The target is a glycosyltransferase from Photobacterium leiognathi.

Target sequence: MRKIELSVLISLYKGEKGLFLSDALSSIEVQTVQPDEVIIVHDGPLTEELYDTLNAWRCRLPIKDVILEKNVGLGFALNEGLKNANMT

Starting minibinder sequence: QRLLRVRAHIPPGRARELIDPDDPRVEANRRALAEAIDRAERLAERLDAPLDLEIYLEPEDDEDDEELLRVRRLLYPRAPGRPRPPATARLRRQ

Computed backbone of the complex, before any changes:
């Protein structure tokens, strides 16, 4: 009855580099098991570099955005993202 | 079989949010991170799915190993320094 899903959770903030994000998303794409969702938590506003990187990947991975208006810190951001994975 | 994968990158500046003794928010930040890890484990149990926790600490070329070890202990309280787990349940050192 219940479908078991693969969820990947990534937390980003403005100090993150686009190259790291691209590497992380590429490592997910090349996995044998593809995710049902890739939850990207925006821990406050991101840079244009990060937005451009995410946008290039939206057609390749099932990205789901969780947008936080302020930077709240890594642990709090991960908790918010996990609430979205807990919908199953 | 399915996985819950949690992936985070922690650059050195962000790692200081967890270890800086002069920052009054450090304890709250540490507690929030530990709670997030616990929540991911409980969610994986509810979903009857293994947890694959991948947290990457980005070293600086001159970063003190002791700061890195403190952050690692916060991130991996249950399985520090173990060999790479199978894909169904994995924690990564870095």
């Amino acid at each position: 009855m219940r479908k078991i899903e693969l969820s990947v959770l990534i937390s980003l903030y403005k100090g993150e580099k686009g190259l790291f994000l691209s590497d992380a998303l590429s490592s997910i794409e090349v996995q044998t098991v593809q995710p049902d969702e890739v939850i990207i938590v925006h821990d406050g506003p991101l840079t244009e570099e990060l937005y451009d990187t995410l946008n290039a990947w939206r057609c390749r991975l099932p990205i789901k955005d969780v947008i936080l208006e302020k930077n709240v810190g890594l642990g709090f951001a991960l908790n918010e993202g996990l609430k979205n994975a807990n919908m199953t | 079989q399915r996985l819950l994968r949690v992936r985070a990158h922690i650059p050195p500046g962000r790692a200081r949010e967890l270890i800086d003794p002069d920052d009054p928010r450090v304890e709250a930040n540490r507690r929030a991170l530990a709670e997030a890890i616990d929540r991911a484990e409980r969610l994986a149990e509810r979903l009857d799915a293994p947890l694959d926790l991948e947290i990457y600490l980005e070293p600086e070329d001159d970063e003190d190993d002791e700061e890195l070890l403190r952050v690692r202990r916060l991130l991996y309280p249950r399985a520090p320094g173990r060999p790479r787990p199978p894909a169904t349940a994995r924690l990564r050192r870095q």

All structures and effects of sequence changes described here are computed predictions, not measurements.

Step 1. The starting design is the first parent, the best design so far. Its Leu33, in the second helix, rests against target Leu74 and Gly75. What does changing Leu33 to Phe do?

Prediction: The change is predicted to be neutral, so the parent stays. Phe33 keeps Gly75 and trades Leu74 for target Leu78, apparently an even exchange of hydrophobic contacts.

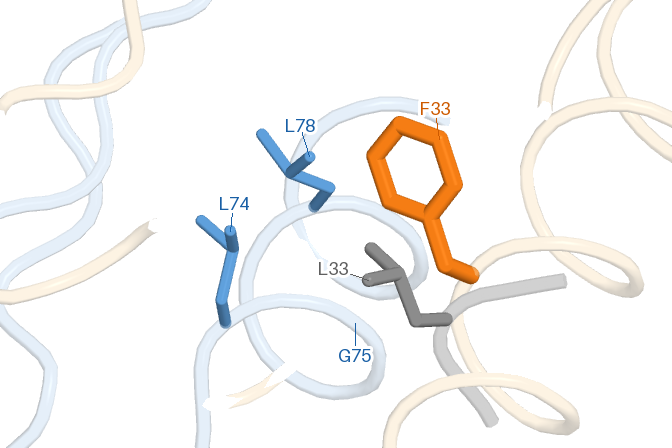
Leu33 to Phe near target Leu74, Gly75 and Leu78, with the old side chain gray, the new one orange and target residues blue. Here and below, any dashes link polar atoms that lie close in one sampled model; the discussion ignores those that don't recur across predictions.

Step 2. Binder Leu3, in a loop, contacts target Leu6 and forms a backbone hydrogen bond with Ser7, while helical Asn29 grazes target Phe76. What follows from Leu3 to Arg together with Asn29 to Tyr?

Prediction: The pair is predicted to impair binding and is dropped. No reliable bound structure emerges, and either the added charge or the larger ring could be responsible.

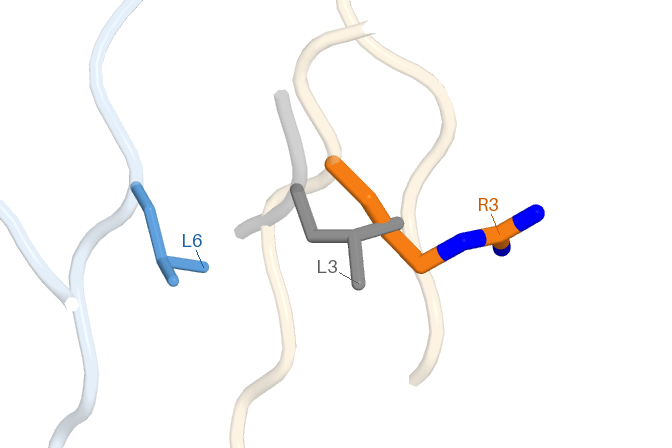
Leu3 to Arg, laid onto the parent's pose beside target Leu6.

Step 3. Arg5, in the binder's first strand, pairs its backbone with target Ser7 and Leu9 and touches Val8. Glu17, in the first helix, brushes target Gly73 and Leu74. How do Arg5 to Tyr and Glu17 to Tyr fare together?

Prediction: They are predicted to be deleterious, and the parent stands. The binder's placement becomes uncertain, and the two changes cannot be judged separately.

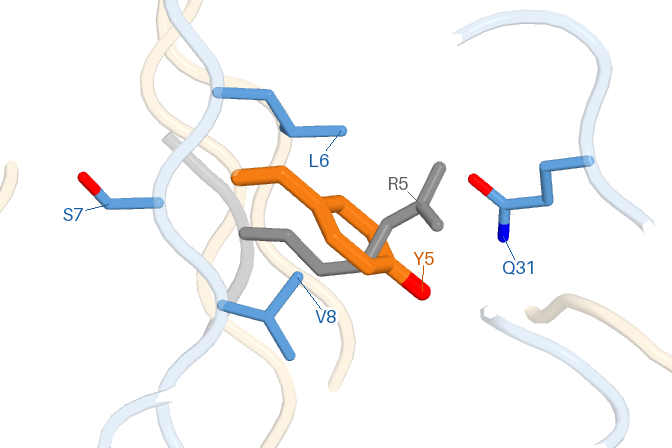
Arg5 to Tyr near target Leu6, Ser7, Val8 and Gln31.

Step 4. Binder Leu47, in the second helix, lies against target Thr88. What if Leu47 to Lys accompanies Arg5 to Phe in the pairing strand?

Prediction: Binding is predicted to be about the same, and neither is kept. Phe5 touches target Leu6 and bonds through its backbone to Glu5 and Ser7, while Lys47 only skims Thr88. Strand pairing survives in altered form, which may explain the tolerance.

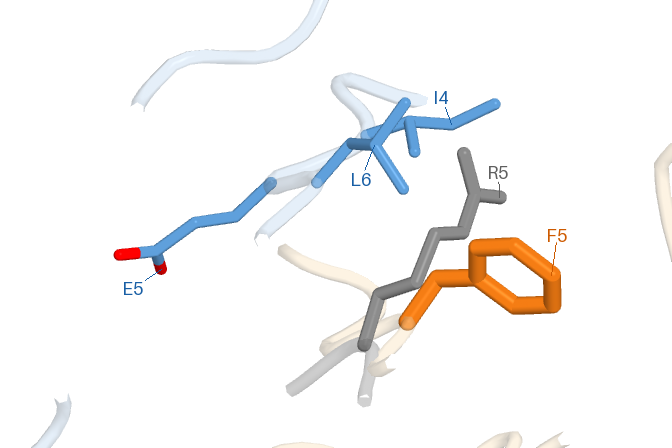
Arg5 to Phe near target Ile4, Glu5 and Leu6, with the old binder laid onto the new pose.

Step 5. Val6, in the same binder strand, lightly touches target Leu9 and Leu82. What is the effect of Val6 to Ser?

Prediction: It is predicted to impair binding and is discarded. The complex is no longer modelled with confidence. Serine is polar and favors strands less than valine, so it probably suits these leucines poorly.

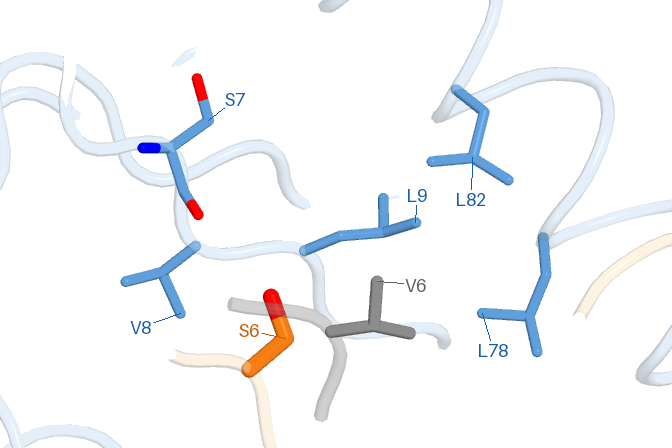
Val6 to Ser, laid onto the parent's pose near target Leu9, Leu78 and Leu82.

Step 6. Binder Leu3 still sits by target Leu6 and Ser7. What does Leu3 to His do alone?

Prediction: This is predicted to be neutral, leaving the parent in place. His3 contacts target Ile4 and makes a backbone hydrogen bond with Glu5, suggesting that this loop can find alternative partners.

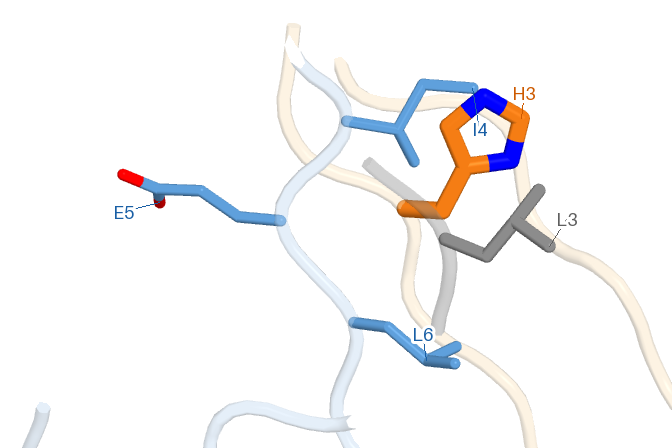
Leu3 to His beside target Ile4, Glu5 and Leu6.

Step 7. Glu35, in the binder's second helix, just reaches target Asn79. Does Glu35 to Val matter?

Prediction: No real difference in binding is predicted, and the change is set aside. Val35 has no lasting target contact, though binder Gln1 now meets target Arg2 and binder Val6 settles against Leu82. The glutamate probably contributed little.

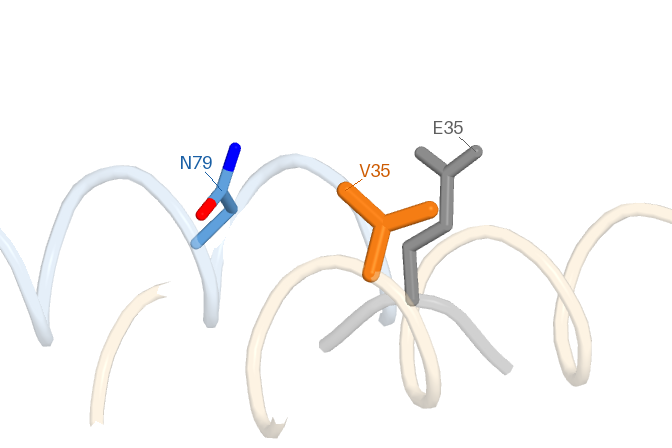
Glu35 to Val near target Asn79.

Step 8. Arg2, in the binder's opening loop, leans on target Glu5. What comes of Arg2 to Asn?

Prediction: The swap is predicted to be neutral and is not retained. Asn2 only brushes target Lys3 and Glu5, and binder Val6 gains packing against Leu82 as Arg39 loses it. The terminal arginine seems dispensable.

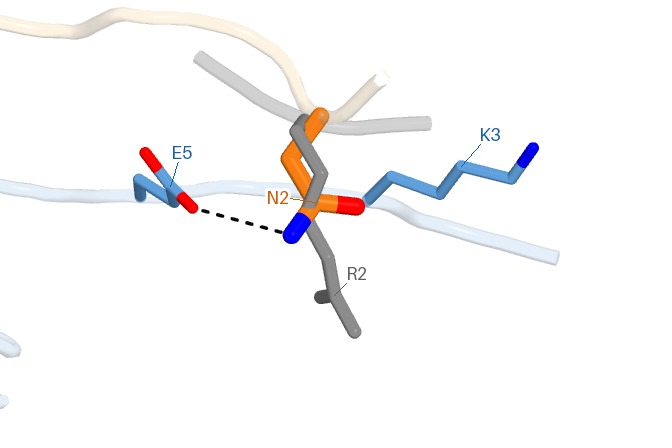
Arg2 to Asn near target Lys3 and Glu5, with the old binder laid onto the new pose.

Step 9. Binder Ile10, late in the first strand, contacts target Leu74, and the following loop's Pro11 grazes target Tyr13 and Glu16. What about Ile10 to Val with Pro11 to Lys?

Prediction: Binding is predicted to change little, so the parent remains. The pose shifts, but both positions keep their partners and binder Arg39 adds packing against target Asn79. Valine plausibly preserves the hydrophobic character Leu74 favors.

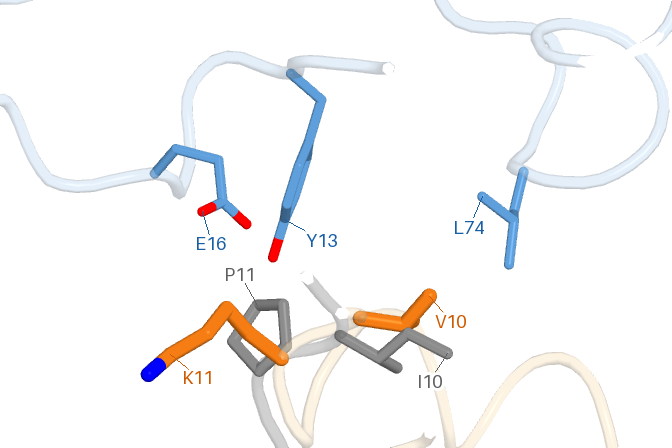
Ile10 to Val and Pro11 to Lys near target Tyr13, Glu16 and Leu74.

Step 10. Ala32, in the binder's second helix, sits against target Gly75 and Phe76, its backbone bonded to Asn79, which binder Glu35 also skims. How does Ala32 to Phe with Glu35 to Lys compare?

Prediction: The combination is predicted to be neutral and is left behind. The binder moves, Phe32 retains only a glancing contact with Gly75, and Lys35 has no steady partner. Repositioning may accommodate the ring.

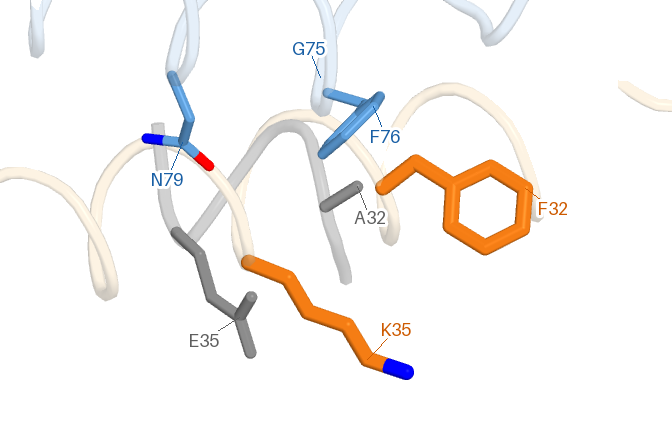
Ala32 to Phe and Glu35 to Lys near target Gly75, Phe76 and Asn79.

Step 11. Binder Ile10 lies against target Leu74. What happens with Ile10 to Gln?

Prediction: Glutamine is predicted to be deleterious and is rejected. No dependable pose is found. Given the tolerance of valine in step 9, this position likely prefers a nonpolar, branched side chain.

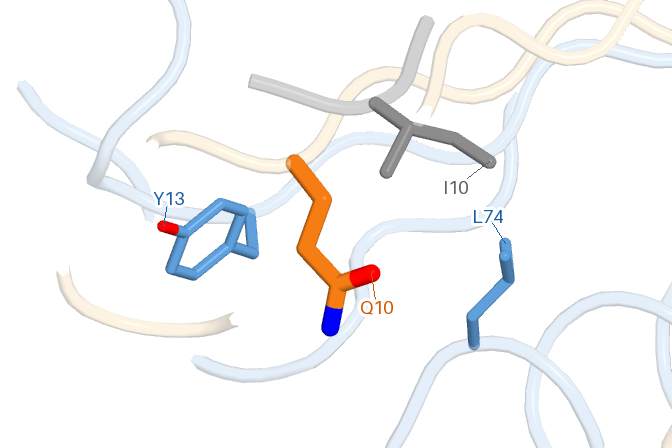
Ile10 to Gln near target Tyr13 and Leu74.

Step 12. Binder Arg39, in the second helix, hydrogen-bonds to target Asn79 and touches Leu82, while Ala32 meets target Gly75, Phe76 and Asn79. What do Ala32 to Asn and Arg39 to His do together?

Prediction: They are predicted to leave binding much as it was, and the parent is unchanged. Asn32 keeps Gly75, and His39 lies along target Asn79, Leu82 and Lys83. This packing may offset the lost hydrogen bonds.

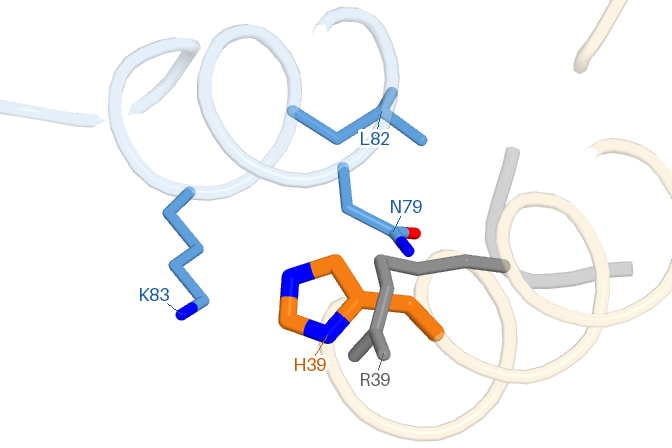
Arg39 to His beside target Asn79, Leu82 and Lys83.

Step 13. Leu43, farther along that binder helix, makes faint contact with target Leu82 and Ala85. What does Leu43 to Ile bring?

Prediction: It is predicted to improve binding, and this design becomes the parent. Ile43 packs against target Leu82 and Asn86, although binder Arg2 leaves target Glu5. The side chains are isomers, so the gain probably reflects a better-fitting shape.

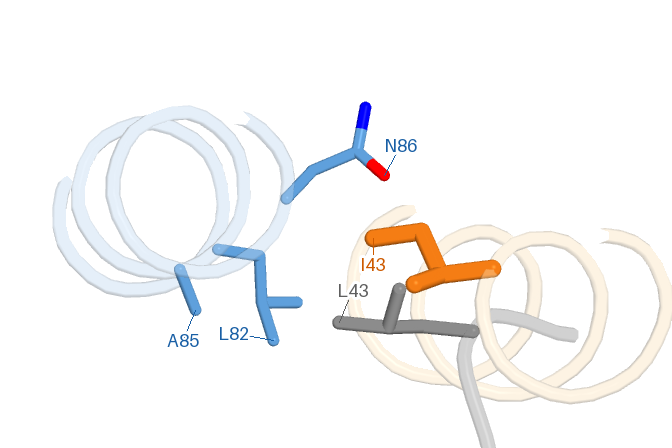
Leu43 to Ile near target Leu82, Ala85 and Asn86.

Step 14. In this parent, neither binder His9, in the first strand, nor Pro12, in the first helix, holds a steady target contact. What results from His9 to Ile with Pro12 to Ala?

Prediction: The pair is predicted to improve binding greatly and is carried forward in the new parent. The pose shifts: Ile9 nestles against target Val8, Ile10 and Ile28 and pairs its backbone with Leu9, while Ala12 meets target Phe20. Binder Arg7 adds a backbone bond to target Ser7, and Pro11 reaches target Ile10 and Phe20, though Ala32 leaves Gly75 and Phe76. Hydrophobic burial and firmer strand pairing are likely reasons, but the credit cannot be divided between the changes.

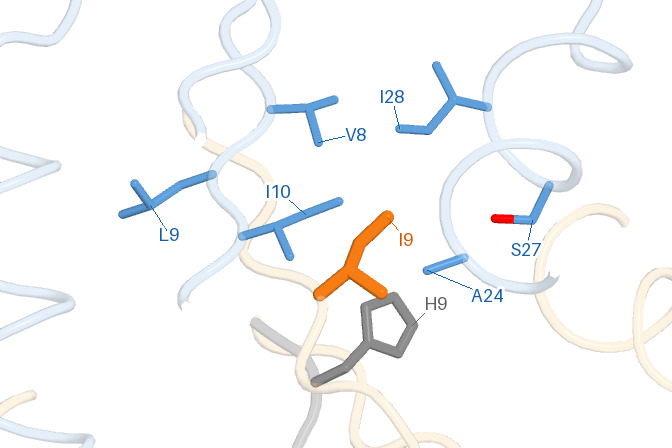
His9 to Ile near target Val8, Leu9, Ile10, Ala24, Ser27 and Ile28.

Step 15. Ala36, in the binder's second helix, now rests on target Gly75, its backbone hydrogen-bonded to Asn79. How does Ala36 to Leu fare?

Prediction: It is predicted to impair binding, and the parent is retained. Leu36 reaches target Leu78, Asn79 and Leu82, but the binder shifts. Its Glu17 loses a hydrogen bond to target Tyr13, and its Arg39 leaves Phe76. The extra bulk probably displaces a closely seated helix.

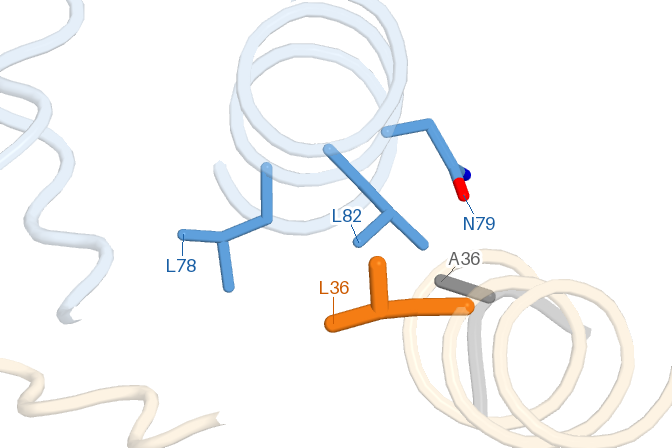
Ala36 to Leu near target Leu78, Asn79 and Leu82, with the old binder laid onto the new pose.

Step 16. Binder Arg5 now touches target Leu6 and pairs with Ser7, and Ala36 remains by Gly75 and Asn79. What if Arg5 to Ser is combined with Ala36 to Leu?

Prediction: This too is predicted to be deleterious and is dropped. Ser5 keeps the arginine's contacts, while the pose again shifts and the same Tyr13 and Phe76 contacts disappear. Leu36 is the likelier cause, given step 15.

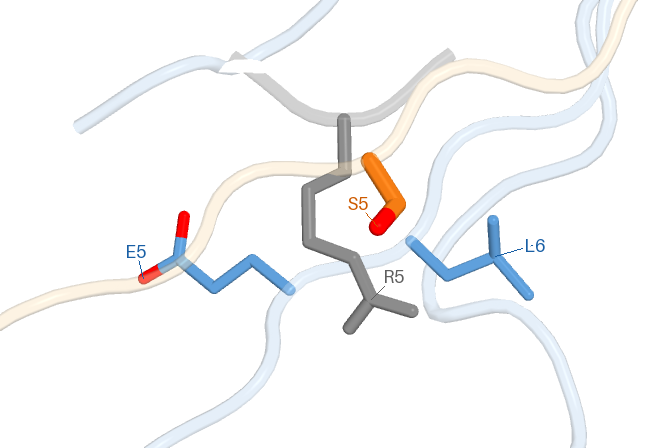
Arg5 to Ser near target Glu5 and Leu6.

Step 17. Arg7, in the binder's first strand, forms backbone hydrogen bonds with target Ser7 and Leu9. What does Arg7 to Val do?

Prediction: The change is predicted to impair binding severely, so Arg7 stays. Val7 keeps the pairing, yet binder Ala36 and Arg39 lose their hydrogen bonds to target Asn79. The local contacts do not explain so large an effect.

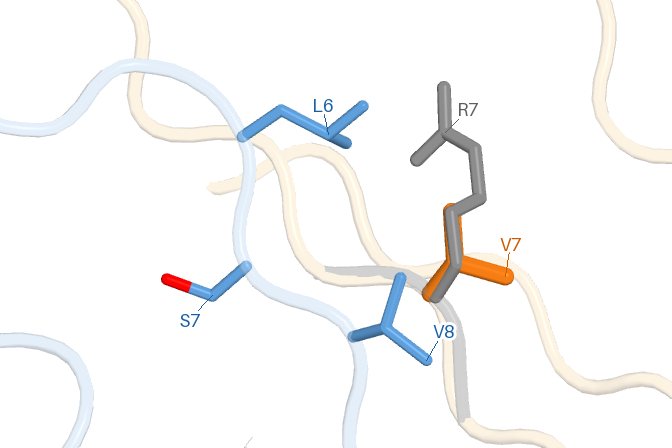
Arg7 to Val beside target Leu6, Ser7 and Val8.

Step 18. Binder Ala12, in the first helix, lies against target Phe20. What is the effect of Ala12 to Val?

Prediction: Valine is predicted to be strongly deleterious and is not kept. The binder has no well-defined placement. A branched side chain may crowd Phe20, and valine also favors helices less than alanine.

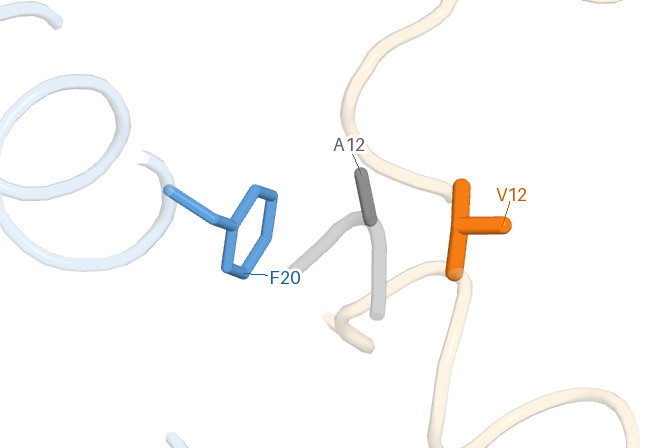
Ala12 to Val beside target Phe20.

Step 19. Binder Arg39 now lies against target Phe76 and Asn79, hydrogen-bonding to the latter. What follows from Arg39 to Tyr?

Prediction: It is predicted to impair binding, and the parent stands. The pose shifts and Tyr39 contacts target Leu82 and Lys83 instead. Binder Ala36 loses its bond to Asn79, and Val6 leaves target Leu9 and Leu82. Histidine was tolerated in step 12, on an earlier parent, so tyrosine's larger ring may be the difficulty.

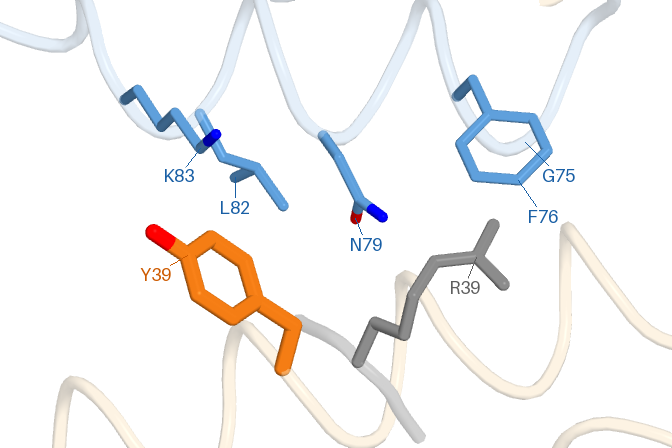
Arg39 to Tyr near target Gly75, Phe76, Asn79, Leu82 and Lys83.

The best design comes from step 14 and carries His9 to Ile, Pro12 to Ala and Leu43 to Ile. It is predicted to bind far better than the start, with a confidently modelled interface.

Final sequence: QRLLRVRAIIPAGRARELIDPDDPRVEANRRALAEAIDRAERIAERLDAPLDLEIYLEPEDDEDDEELLRVRRLLYPRAPGRPRPPATARLRRQ

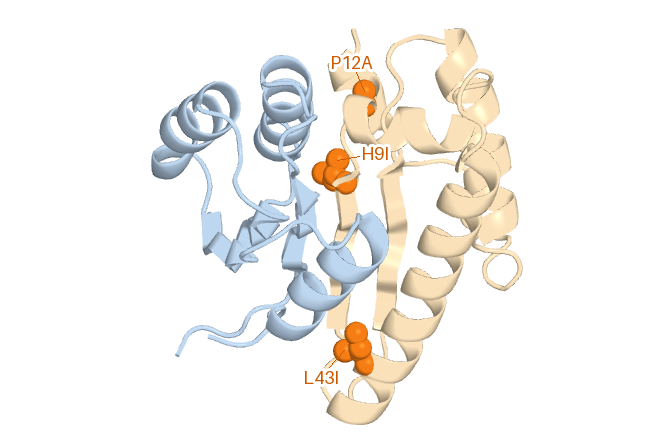
The final complex, with the target pale blue, the binder pale orange and changed side chains as orange spheres.

The predictions favor a binder strand that pairs with target Ser7 and Leu9 and presents branched hydrophobic side chains: Val6 toward target Leu9 and Leu82, Ile9 toward Val8, Ile10 and Ile28, and Ile or Val at binder position 10 toward Leu74. Arginine is preferred over valine at binder position 7, for unclear reasons.

In the binder's helices, the predictions favor small alanines at position 12, against target Phe20, and position 36, against Gly75. They also favor Arg39 hydrogen-bonding to target Asn79 and Ile43 fitting against Leu82. They argue against polar replacements at binder positions 6 and 10, extra bulk at 12 and 36, and tyrosine at 39, even when the larger residue makes new contacts.